The target is a zinc finger CGNR domain-containing protein from Actinomycetes.

Target sequence: MRPSVLTSARRAVAVINAFAGDPAPADLAAILRAHGEPDPVALTAEDVDALRAAAVLLREVFVAPDTDGAAAVLNRLLRERTGPLRLTTHGGATGWHPHLDHDDAPWDDWLIASSCLALAVLVWERGRPPGGSCAASRCGNVYLAQGSGIERRYCSRRCATRERVAAHRRARTAGPRAGRDGDDRLN

Starting minibinder sequence: MIELYLEVKRRYERFKEEMERLIAEAEERGDEEELARLLRLYSRMSKFFQERLKELEAIIREEQ

A model of the two together, with the target as the first chain:
């Protein structure tokens, strides 16, 4: 798998999860730079609003219940929100490769095109959903599936730890009563 | 491979010079929509050039 596929997919997740809050333009620009977009990265308030809408659309891939659902969302976005697939060298800057947007596309169009292409490759390579939504209660974040096939359920180690602690606490408060009932009945 | 690397590097430098000129012109005339378009293009094409140069540098190192 090409490294750019994982970079683009990770960027999509970072942008989606940023919109769980209310990021300023500078916060989004920093996320884009951290995921390989060199300066100048200049975002207006209109760009932020458009990226928020794009993130809502891309999130649908991650909350889909199964691979068929994720693919259906991707196919809809590829049909409705990207240009046709073309091969390009970006005027000689690269070798020939597939691309779905113009080089000067608005930030939202660029995000959808680059993200959908990457997520589609992940579905193709792995035969399963490219990611999912965090199983931690009260968390709205999404995550990418691991390449090893090992099931991932949480967006972060922090969320996984929080849920293990919460489950332990629930077991401690429920266990004495359950065990007491069973002991009393048998005795 | 060194020749290809130098050609891509030359194209990148020319691209940066052209982008700076076009951005300065758009700023001077107050064309906010064109300025926004040029800034997006500058960032994205720079990424493509930088990634290609890194790829070629890696190939050249392996050939040494």
């Amino acid at each position: 798998m090409r490294p750019s596929v994982l970079t683009s997919a990770r960027r999509a997740v970072a942008v989606i999860n940023a919109f769980a809050g209310d990021p300023a333009p500078a916060d989004l620009a920093a996320i884009l730079r951290a995921h390989g977009e060199p300066d100048p990265v200049a975002l207006t308030a209109e760009d932020v609003d458009a990226l928020r809408a794009a993130a809502v659309l891309l999130r649908e891939v991650f909350v889909a219940p199964d691979t068929d659902g994720a693919a259906a969302v991707l196919n809809r976005l590829l049909r409705e929100r990207t240009g046709p697939l073309r091969l390009t060298t970006h005027g000689g800057a690269t070798g020939w490769h597939p691309h779905l947007d113009h080089d000067d596309a608005p930030w939202d169009d660029w995000l959808i095109a680059s993200s959908c292409l990457a997520l589609a490759v992940l579905v193709w390579e792995r035969g399963r959903p490219p990611g999912g939504s965090c199983a931690a209660s009260r968390c709205g974040n999404v995550y990418l599936a691991q390449g090893s096939g090992i099931e991932r359920r949480y967006c972060s180690r922090r969320c996984a730890t929080r849920e293990r602690v919460a489950a332990h606490r629930r077991a401690r408060t429920a266990g004495p009563r359950a065990g007491r009932d069973g002991d009393d009945r048998l005795n | 491979m060194i020749e290809l690397y130098l050609e891509v590097k030359r194209r990148y430098e020319r691209f940066k010079e052209e982008m700076e000129r076009l951005i300065a012109e758009a700023e001077e005339r107050g064309d906010e929509e064109e300025l926004a378009r040029l800034l997006r293009l500058y960032s994205r094409m720079s990424k493509f050039f930088q990634e290609r140069l890194k790829e070629l540098e890696a190939i050249i190192r392996e050939e040494q």

All structures and outcomes here were computed with a prediction model rather than measured, and real binding may differ.

## Design 1: position 46

Changing serine 46 to threonine, in the binder's second helix, was predicted to be advantageous. Ser46 had only grazed the target's Pro38, whereas Thr46 rested against it, plausibly because the extra methyl group suited the nonpolar proline ring. Elsewhere, the binder's Arg11 gained contacts with the target's Gly91 and Gly92, while its Gln50 eased away from Pro38. This design became the incumbent.

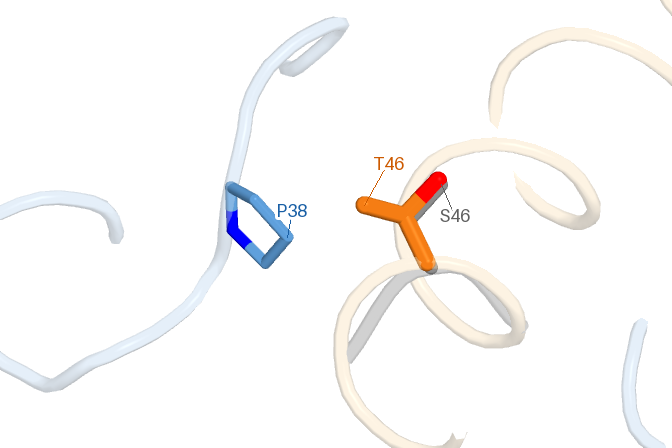
Serine 46 to threonine beside the target's Pro38, with the old side chain in gray, the new one in orange and target residues in blue. Dashes in these pictures mark polar contacts in a single prediction; some don't hold up in repeat predictions, and the text doesn't count them.

## Design 2: positions 41 and 47

Leucine 41 to phenylalanine and lysine 47 to alanine, both in the second helix, together scored below the incumbent. Phe41 touched the same target residues as the leucine, Asp103 and Asp104. Ala47 kept contact with the target's Pro38 but gave up Gly36 and a salt bridge to Glu37.

The binder's Arg11 also lost its contacts. These losses may have outweighed a new salt bridge from the binder's Glu55 to the target's Arg2, and the removal of Lys47's charge from beside the target's own Arg11. Neither substitution was kept.

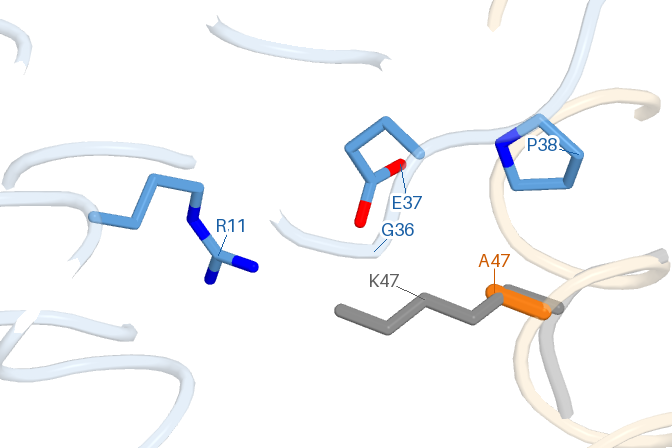
Lysine 47 to alanine, with the target's Arg11, Gly36, Glu37 and Pro38.

## Design 3: position 44

Replacing arginine 44 with valine was predicted to be severely damaging. From the second helix, Arg44 had hydrogen-bonded to the backbone of the target's Ala105 and lain against Trp107 and Trp110. With valine, the model could not place the binder reliably. A short, branched side chain probably lacked the reach for this site, and it had no hydrogen-bond donor. Arginine stayed.

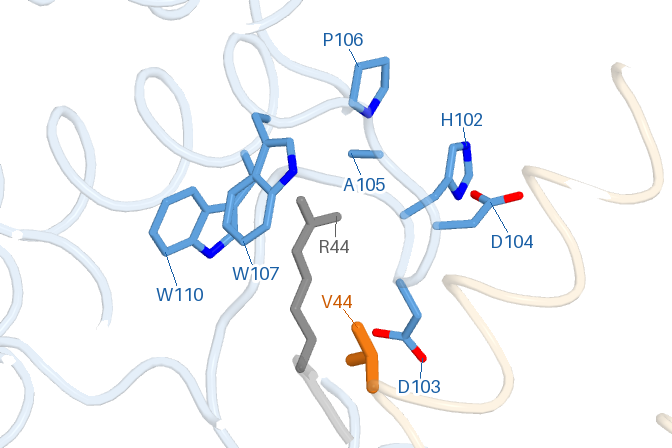
Arginine 44 to valine, near target residues including Ala105, Trp107 and Trp110.

## Design 4: position 11

The design changing the binder's arginine 11 to leucine underperformed badly in silico. Reaching from the first helix, the arginine had hydrogen-bonded to the backbone of the target's Gly91 and touched Gly92. Leucine left the binding arrangement uncertain and was discarded. Glycines leave a loop's backbone accessible, which may explain why a long polar side chain suited this spot better than a hydrophobic one.

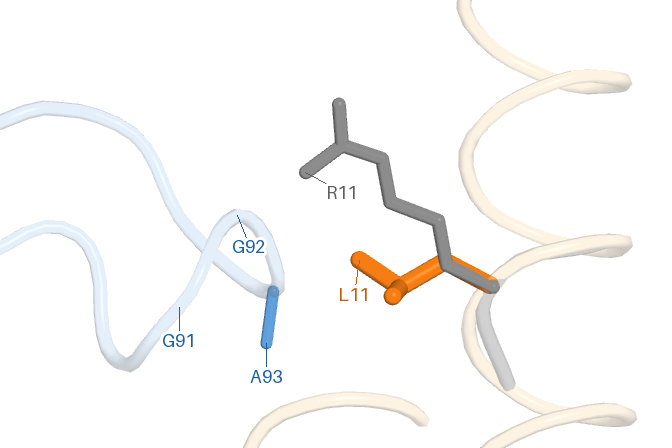
Arginine 11 to leucine, overlaid on the earlier design's pose beside the target's Gly91, Gly92 and Ala93.

## Design 5: position 39

With leucine 39 changed to methionine, the binder was predicted to bind more weakly. Both side chains sat in the second helix against the target's Pro40, so the contacts did not explain the difference. Methionine is more flexible and may have cost more to hold in place. Leu39 was retained.

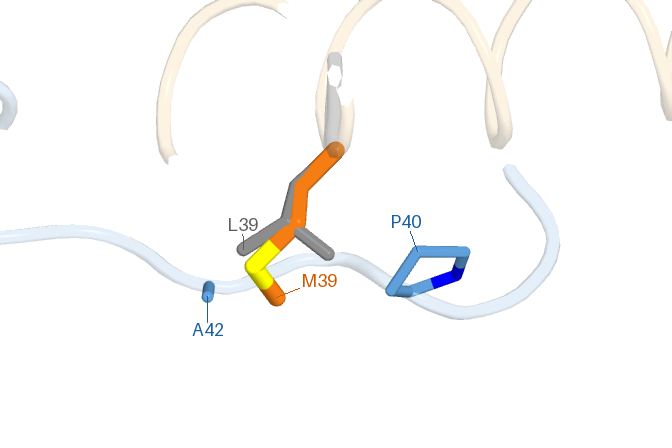
Leucine 39 to methionine, with the target's Pro40 and Ala42.

## Design 6: positions 50 and 52

Glutamine 50 to arginine, paired with arginine 52 to asparagine, outperformed the incumbent in silico. Both lay farther along the second helix. Position 50 only brushed the target's Pro38, before and after. Arg52 had leaned on the target's Ala93, and Asn52 kept that contact, hydrogen-bonded to the Ala93 backbone and also touched Thr94.

A compact amide seemed a good match for this loop, although its contribution could not be separated from that of Arg50. The pair became part of the incumbent, even though the binder's Arg11 lost its hydrogen bond to the target's Gly91.

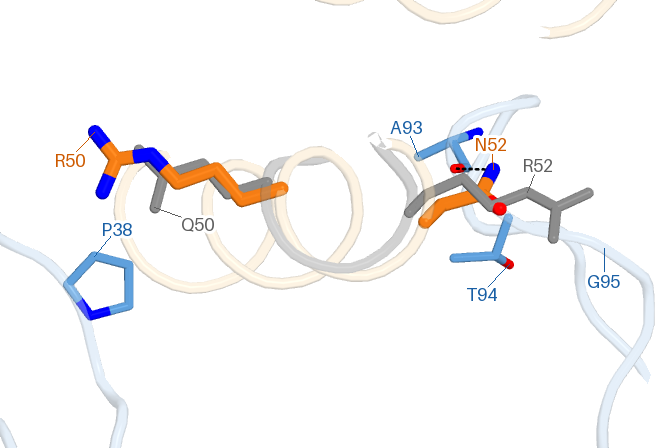
Arginine 52 to asparagine and glutamine 50 to arginine, with the target's Pro38, Ala93, Thr94 and Gly95.

## Design 7: position 42

Swapping tyrosine 42 for leucine scored below the incumbent. Either residue met the target's Pro40 from the second helix, and the binder's Arg44 even gained a hydrogen bond to the backbone of the target's Asp103. The contacts offered no clear cause, though aromatic rings often stack well against proline. Tyr42 remained in the incumbent.

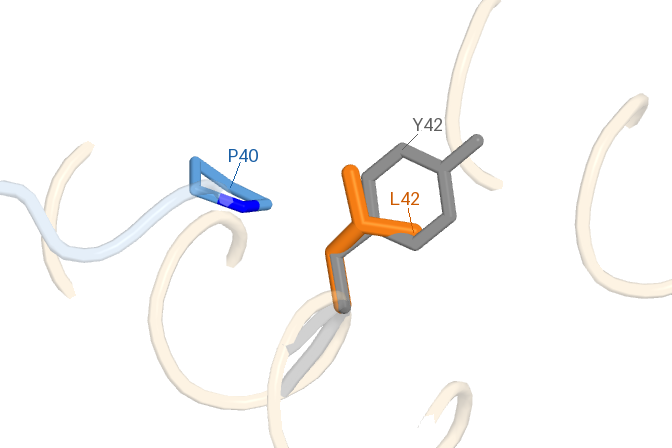
Tyrosine 42 to leucine beside the target's Pro40.

## Design 8: positions 37 and 42

Arginine 37 to serine and tyrosine 42 to glutamate were jointly predicted to be very damaging. In the second helix, Arg37 had formed a salt bridge with the target's Asp104, and Tyr42 had covered Pro40. The variant had no dependable placement on the target and was dropped. It removed a positive charge and added a negative one facing acidic loops, so either substitution could have been responsible.

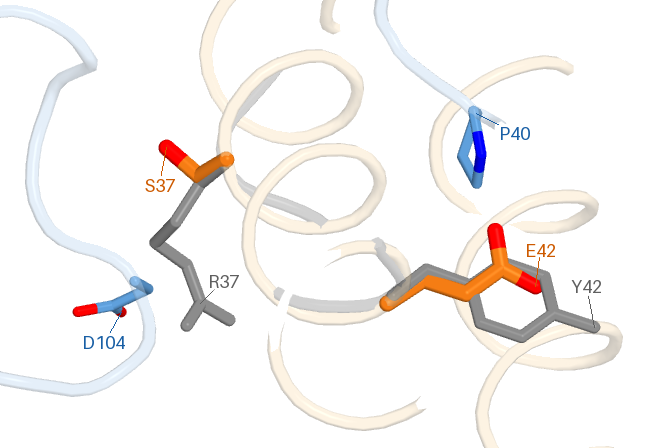
Tyrosine 42 to glutamate and arginine 37 to serine, overlaid on the earlier design's pose with the target's Pro40 and Asp104.

## Design 9: positions 42, 43 and 48

Tyrosine 42 to leucine, serine 43 to histidine and phenylalanine 48 to methionine, all in the second helix, gave a design predicted to bind more tightly. Ser43 had hydrogen-bonded to the backbone of the target's Pro38 and touched Pro40. His43 instead hydrogen-bonded to Glu37 and nestled among Pro38, Pro40, Trp107 and Trp110. Its polar ring appeared well suited to linking the proline-rich loop with the tryptophan-bearing helix.

Leu42 still met the target's Pro40, while Met48 kept His90 and Thr94 but lost His99. The binder's Arg44 traded Trp107 for Asp103, and its Leu41 left Asp104. Since Leu42 alone had scored lower, the gain probably involved His43, Met48 or both. All three substitutions were carried forward.

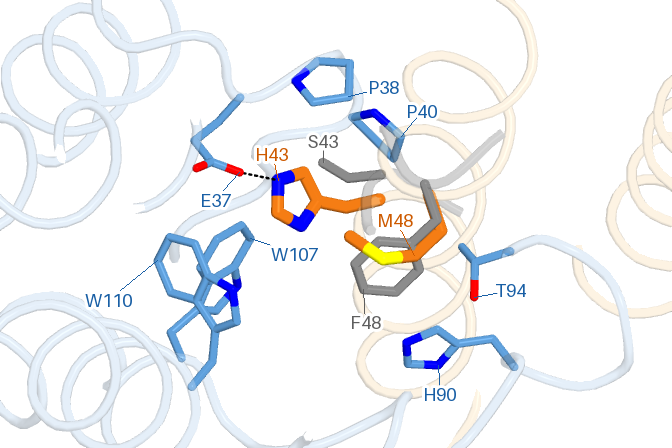
Serine 43 to histidine and phenylalanine 48 to methionine, with the target's Glu37, Pro38, Pro40, His90, Thr94, Trp107 and Trp110.

## Design 10: positions 40 and 44

Combining arginine 40 to glutamine with arginine 44 to lysine scored far below the incumbent. A helical turn apart, both arginines had hydrogen-bonded to the target's Ala105 backbone. Arg40 had also bonded to the Asp104 backbone and lain along Pro106 and Trp107. The model found no convincing complex for the variant. Lysine preserved a charge, but neither replacement had arginine's flat guanidinium group, which may be what this site favored. Both arginines stayed.

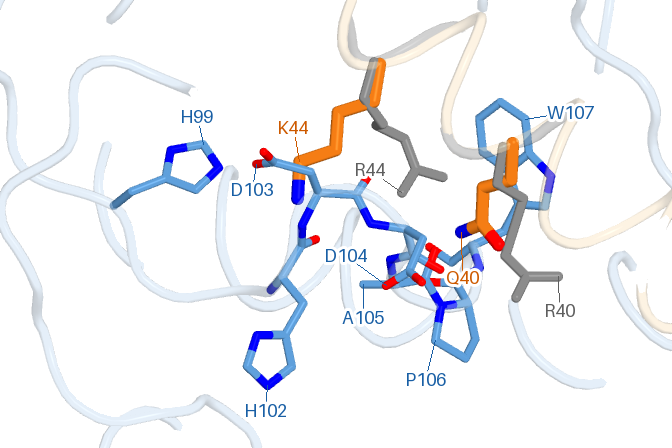
Arginine 44 to lysine and arginine 40 to glutamine, overlaid on the earlier design's pose near the target's Asp104, Ala105, Pro106 and Trp107.

## Design 11: positions 40, 43 and 48

Arginine 40 to methionine, histidine 43 to threonine and methionine 48 to tyrosine produced a design predicted to bind much more weakly. Along the second helix, Met40 touched the target's Asp104 and Trp107 but could not make arginine's backbone hydrogen bonds. Thr43 bonded to the Pro40 backbone, giving up the Glu37 hydrogen bond and the Trp110 contact. Tyr48 kept His90 and exchanged Thr94 for His99.

The binder's Arg37 also lost its salt bridge to Asp104, and its Leu39 moved from Pro40 to the target's Ala42. The lost polar interactions probably mattered, despite a new bond from Arg44 to the Asp103 backbone. None of the substitutions was kept.

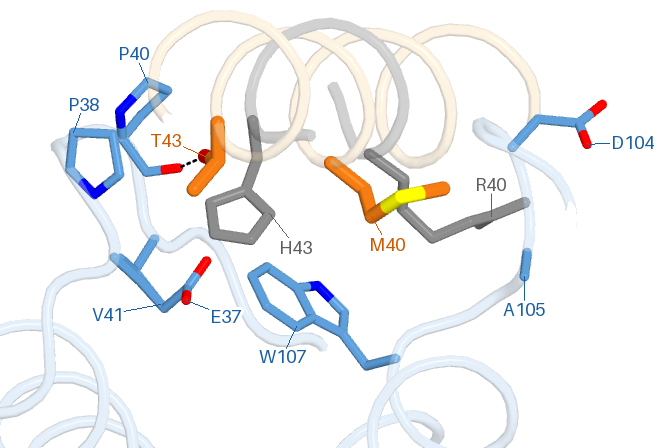
Histidine 43 to threonine and arginine 40 to methionine, with target residues including Glu37, Pro40, Asp104, Ala105 and Trp107.

## Design 12: positions 43 and 45

Histidine 43 to tyrosine, alongside methionine 45 to asparagine, underperformed by a wide margin in silico. Midway along the second helix, His43 had sat between the target's prolines and tryptophans, and Met45 had touched His90 and Asp103. The variant could not be positioned with confidence and was set aside. Tyrosine may have been too bulky, or asparagine too short and polar to replace methionine.

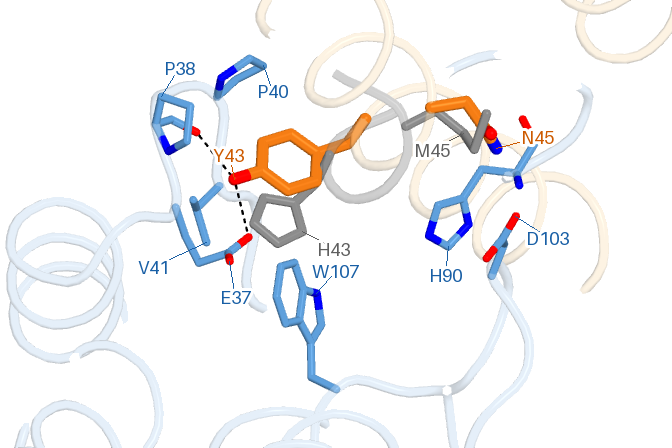
Histidine 43 to tyrosine and methionine 45 to asparagine, with target residues including Glu37, Pro40, His90, Asp103 and Trp107.

## Design 13: positions 2, 43 and 47

Isoleucine 2 to arginine, histidine 43 to tyrosine and lysine 47 to glycine were together predicted to be highly damaging. Ile2, in the first helix, had made no consistent target contact, whereas His43 and Lys47 had both engaged the target's Glu37. No trustworthy complex emerged, and the incumbent stood. Glycine removed the salt bridge's positive partner and may have loosened the second helix. Tyr43 again accompanied a steep drop, though never on its own.

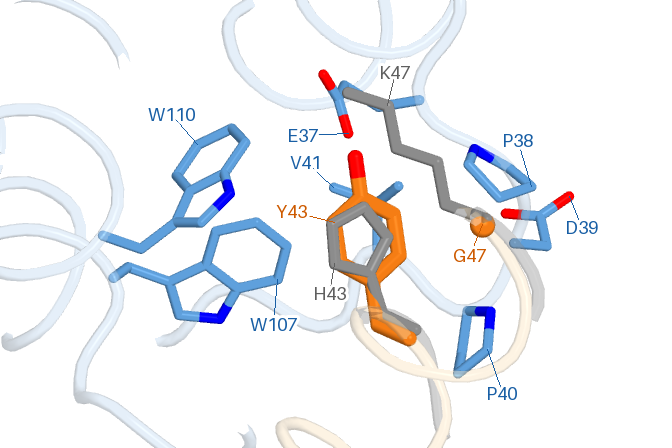
Histidine 43 to tyrosine and lysine 47 to glycine, overlaid on the earlier design's pose near the target's Glu37, Pro38, Pro40, Trp107 and Trp110.

## Design 14: position 51

Shortening glutamate 51 to aspartate was predicted to be tolerated, scoring about level with the incumbent. Although it lay in the second helix, neither side chain made lasting contact with the target. That and the unchanged charge probably explained the neutral result. Glu51 was kept.

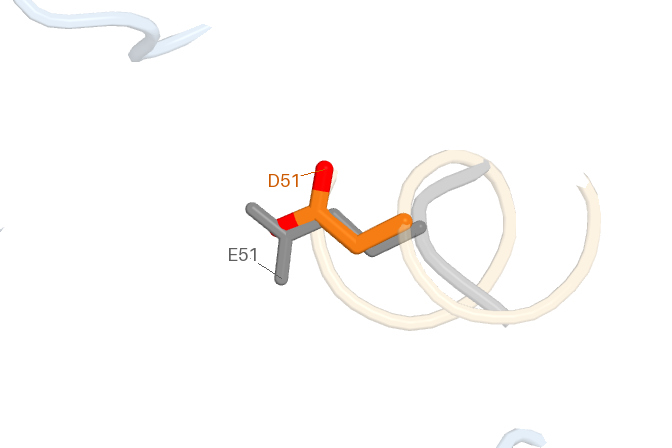
Glutamate 51 to aspartate, with no target residue close enough to be drawn.

## Design 15: position 44

Substituting arginine 44 with serine scored far below the incumbent. Arg44 had spanned the target's Asp103 and Trp110 while hydrogen-bonding to the Ala105 backbone, and with serine the binder's placement became doubtful. As with valine, the side chain was probably too short and lacked the charge, so simply being polar did not suffice. Arginine was retained.

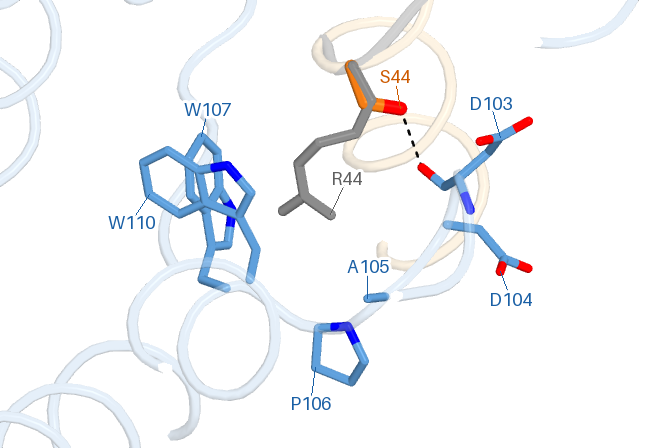
Arginine 44 to serine, with the target's Asp103, Asp104, Ala105, Pro106, Trp107 and Trp110.

## Design 16: positions 40, 43 and 44

Arginine 40 to lysine, histidine 43 to isoleucine and arginine 44 to leucine were predicted to weaken binding sharply. These neighbors on the second helix had supplied hydrogen bonds to the target's Glu37, Asp104 and Ala105, along with contacts to both tryptophans. The model gave no reliable arrangement for the variant, which was not kept. Isoleucine and leucine side chains cannot hydrogen-bond, but the drop could not be assigned to any single substitution.

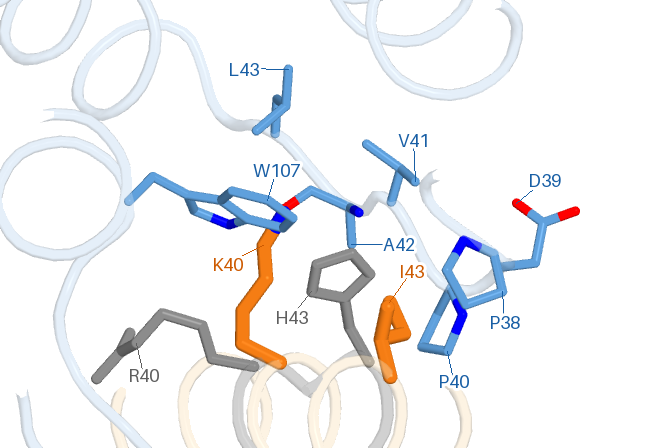
Histidine 43 to isoleucine and arginine 40 to lysine, overlaid on the earlier design's pose near the target's Pro38, Pro40 and Trp107.

## The best design and what the target wants

Design 9 was the best overall, scoring far above the starting binder with a confidently predicted interface. It carried Leu42, His43, Thr46, Met48, Arg50 and Asn52.

Final sequence: MIELYLEVKRRYERFKEEMERLIAEAEERGDEEELARLLRLLHRMTKMFRENLKELEAIIREEQ

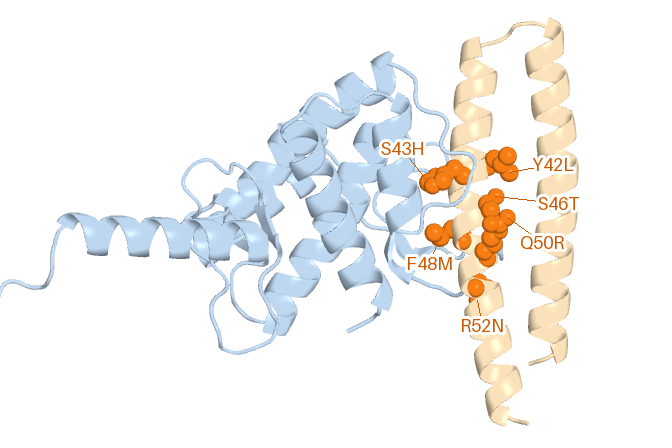
The final complex, with the target in pale blue, the binder in pale orange and side chains that differ from the start as orange spheres.

The predictions favored long hydrogen-bond donors facing the target's loop backbones. The clearest cases, each tested alone, were the binder's Arg44 at Ala105 and its Arg11 at Gly91. Arg40 appeared to play a similar role at Asp104 and Ala105, while Arg37 and Lys47 paired with the target's Asp104 and Glu37, though these three were only changed in combinations.

Around the target's prolines, the model favored threonine over serine at binder position 46, leucine over methionine at 39 and, in isolation, tyrosine over leucine at 42. His43, joining Glu37 to the tryptophans, and Asn52, bonding to the Ala93 backbone, each arrived in a successful combination. Methionines at 45 and 48 supplied nonpolar contact with the target's His90.

The predictions argued against shortening Arg44, making the binder's Arg11 hydrophobic or removing positive charge opposite the acidic loops. Every design that replaced Arg40 or His43 also scored far lower, so both looked worth preserving.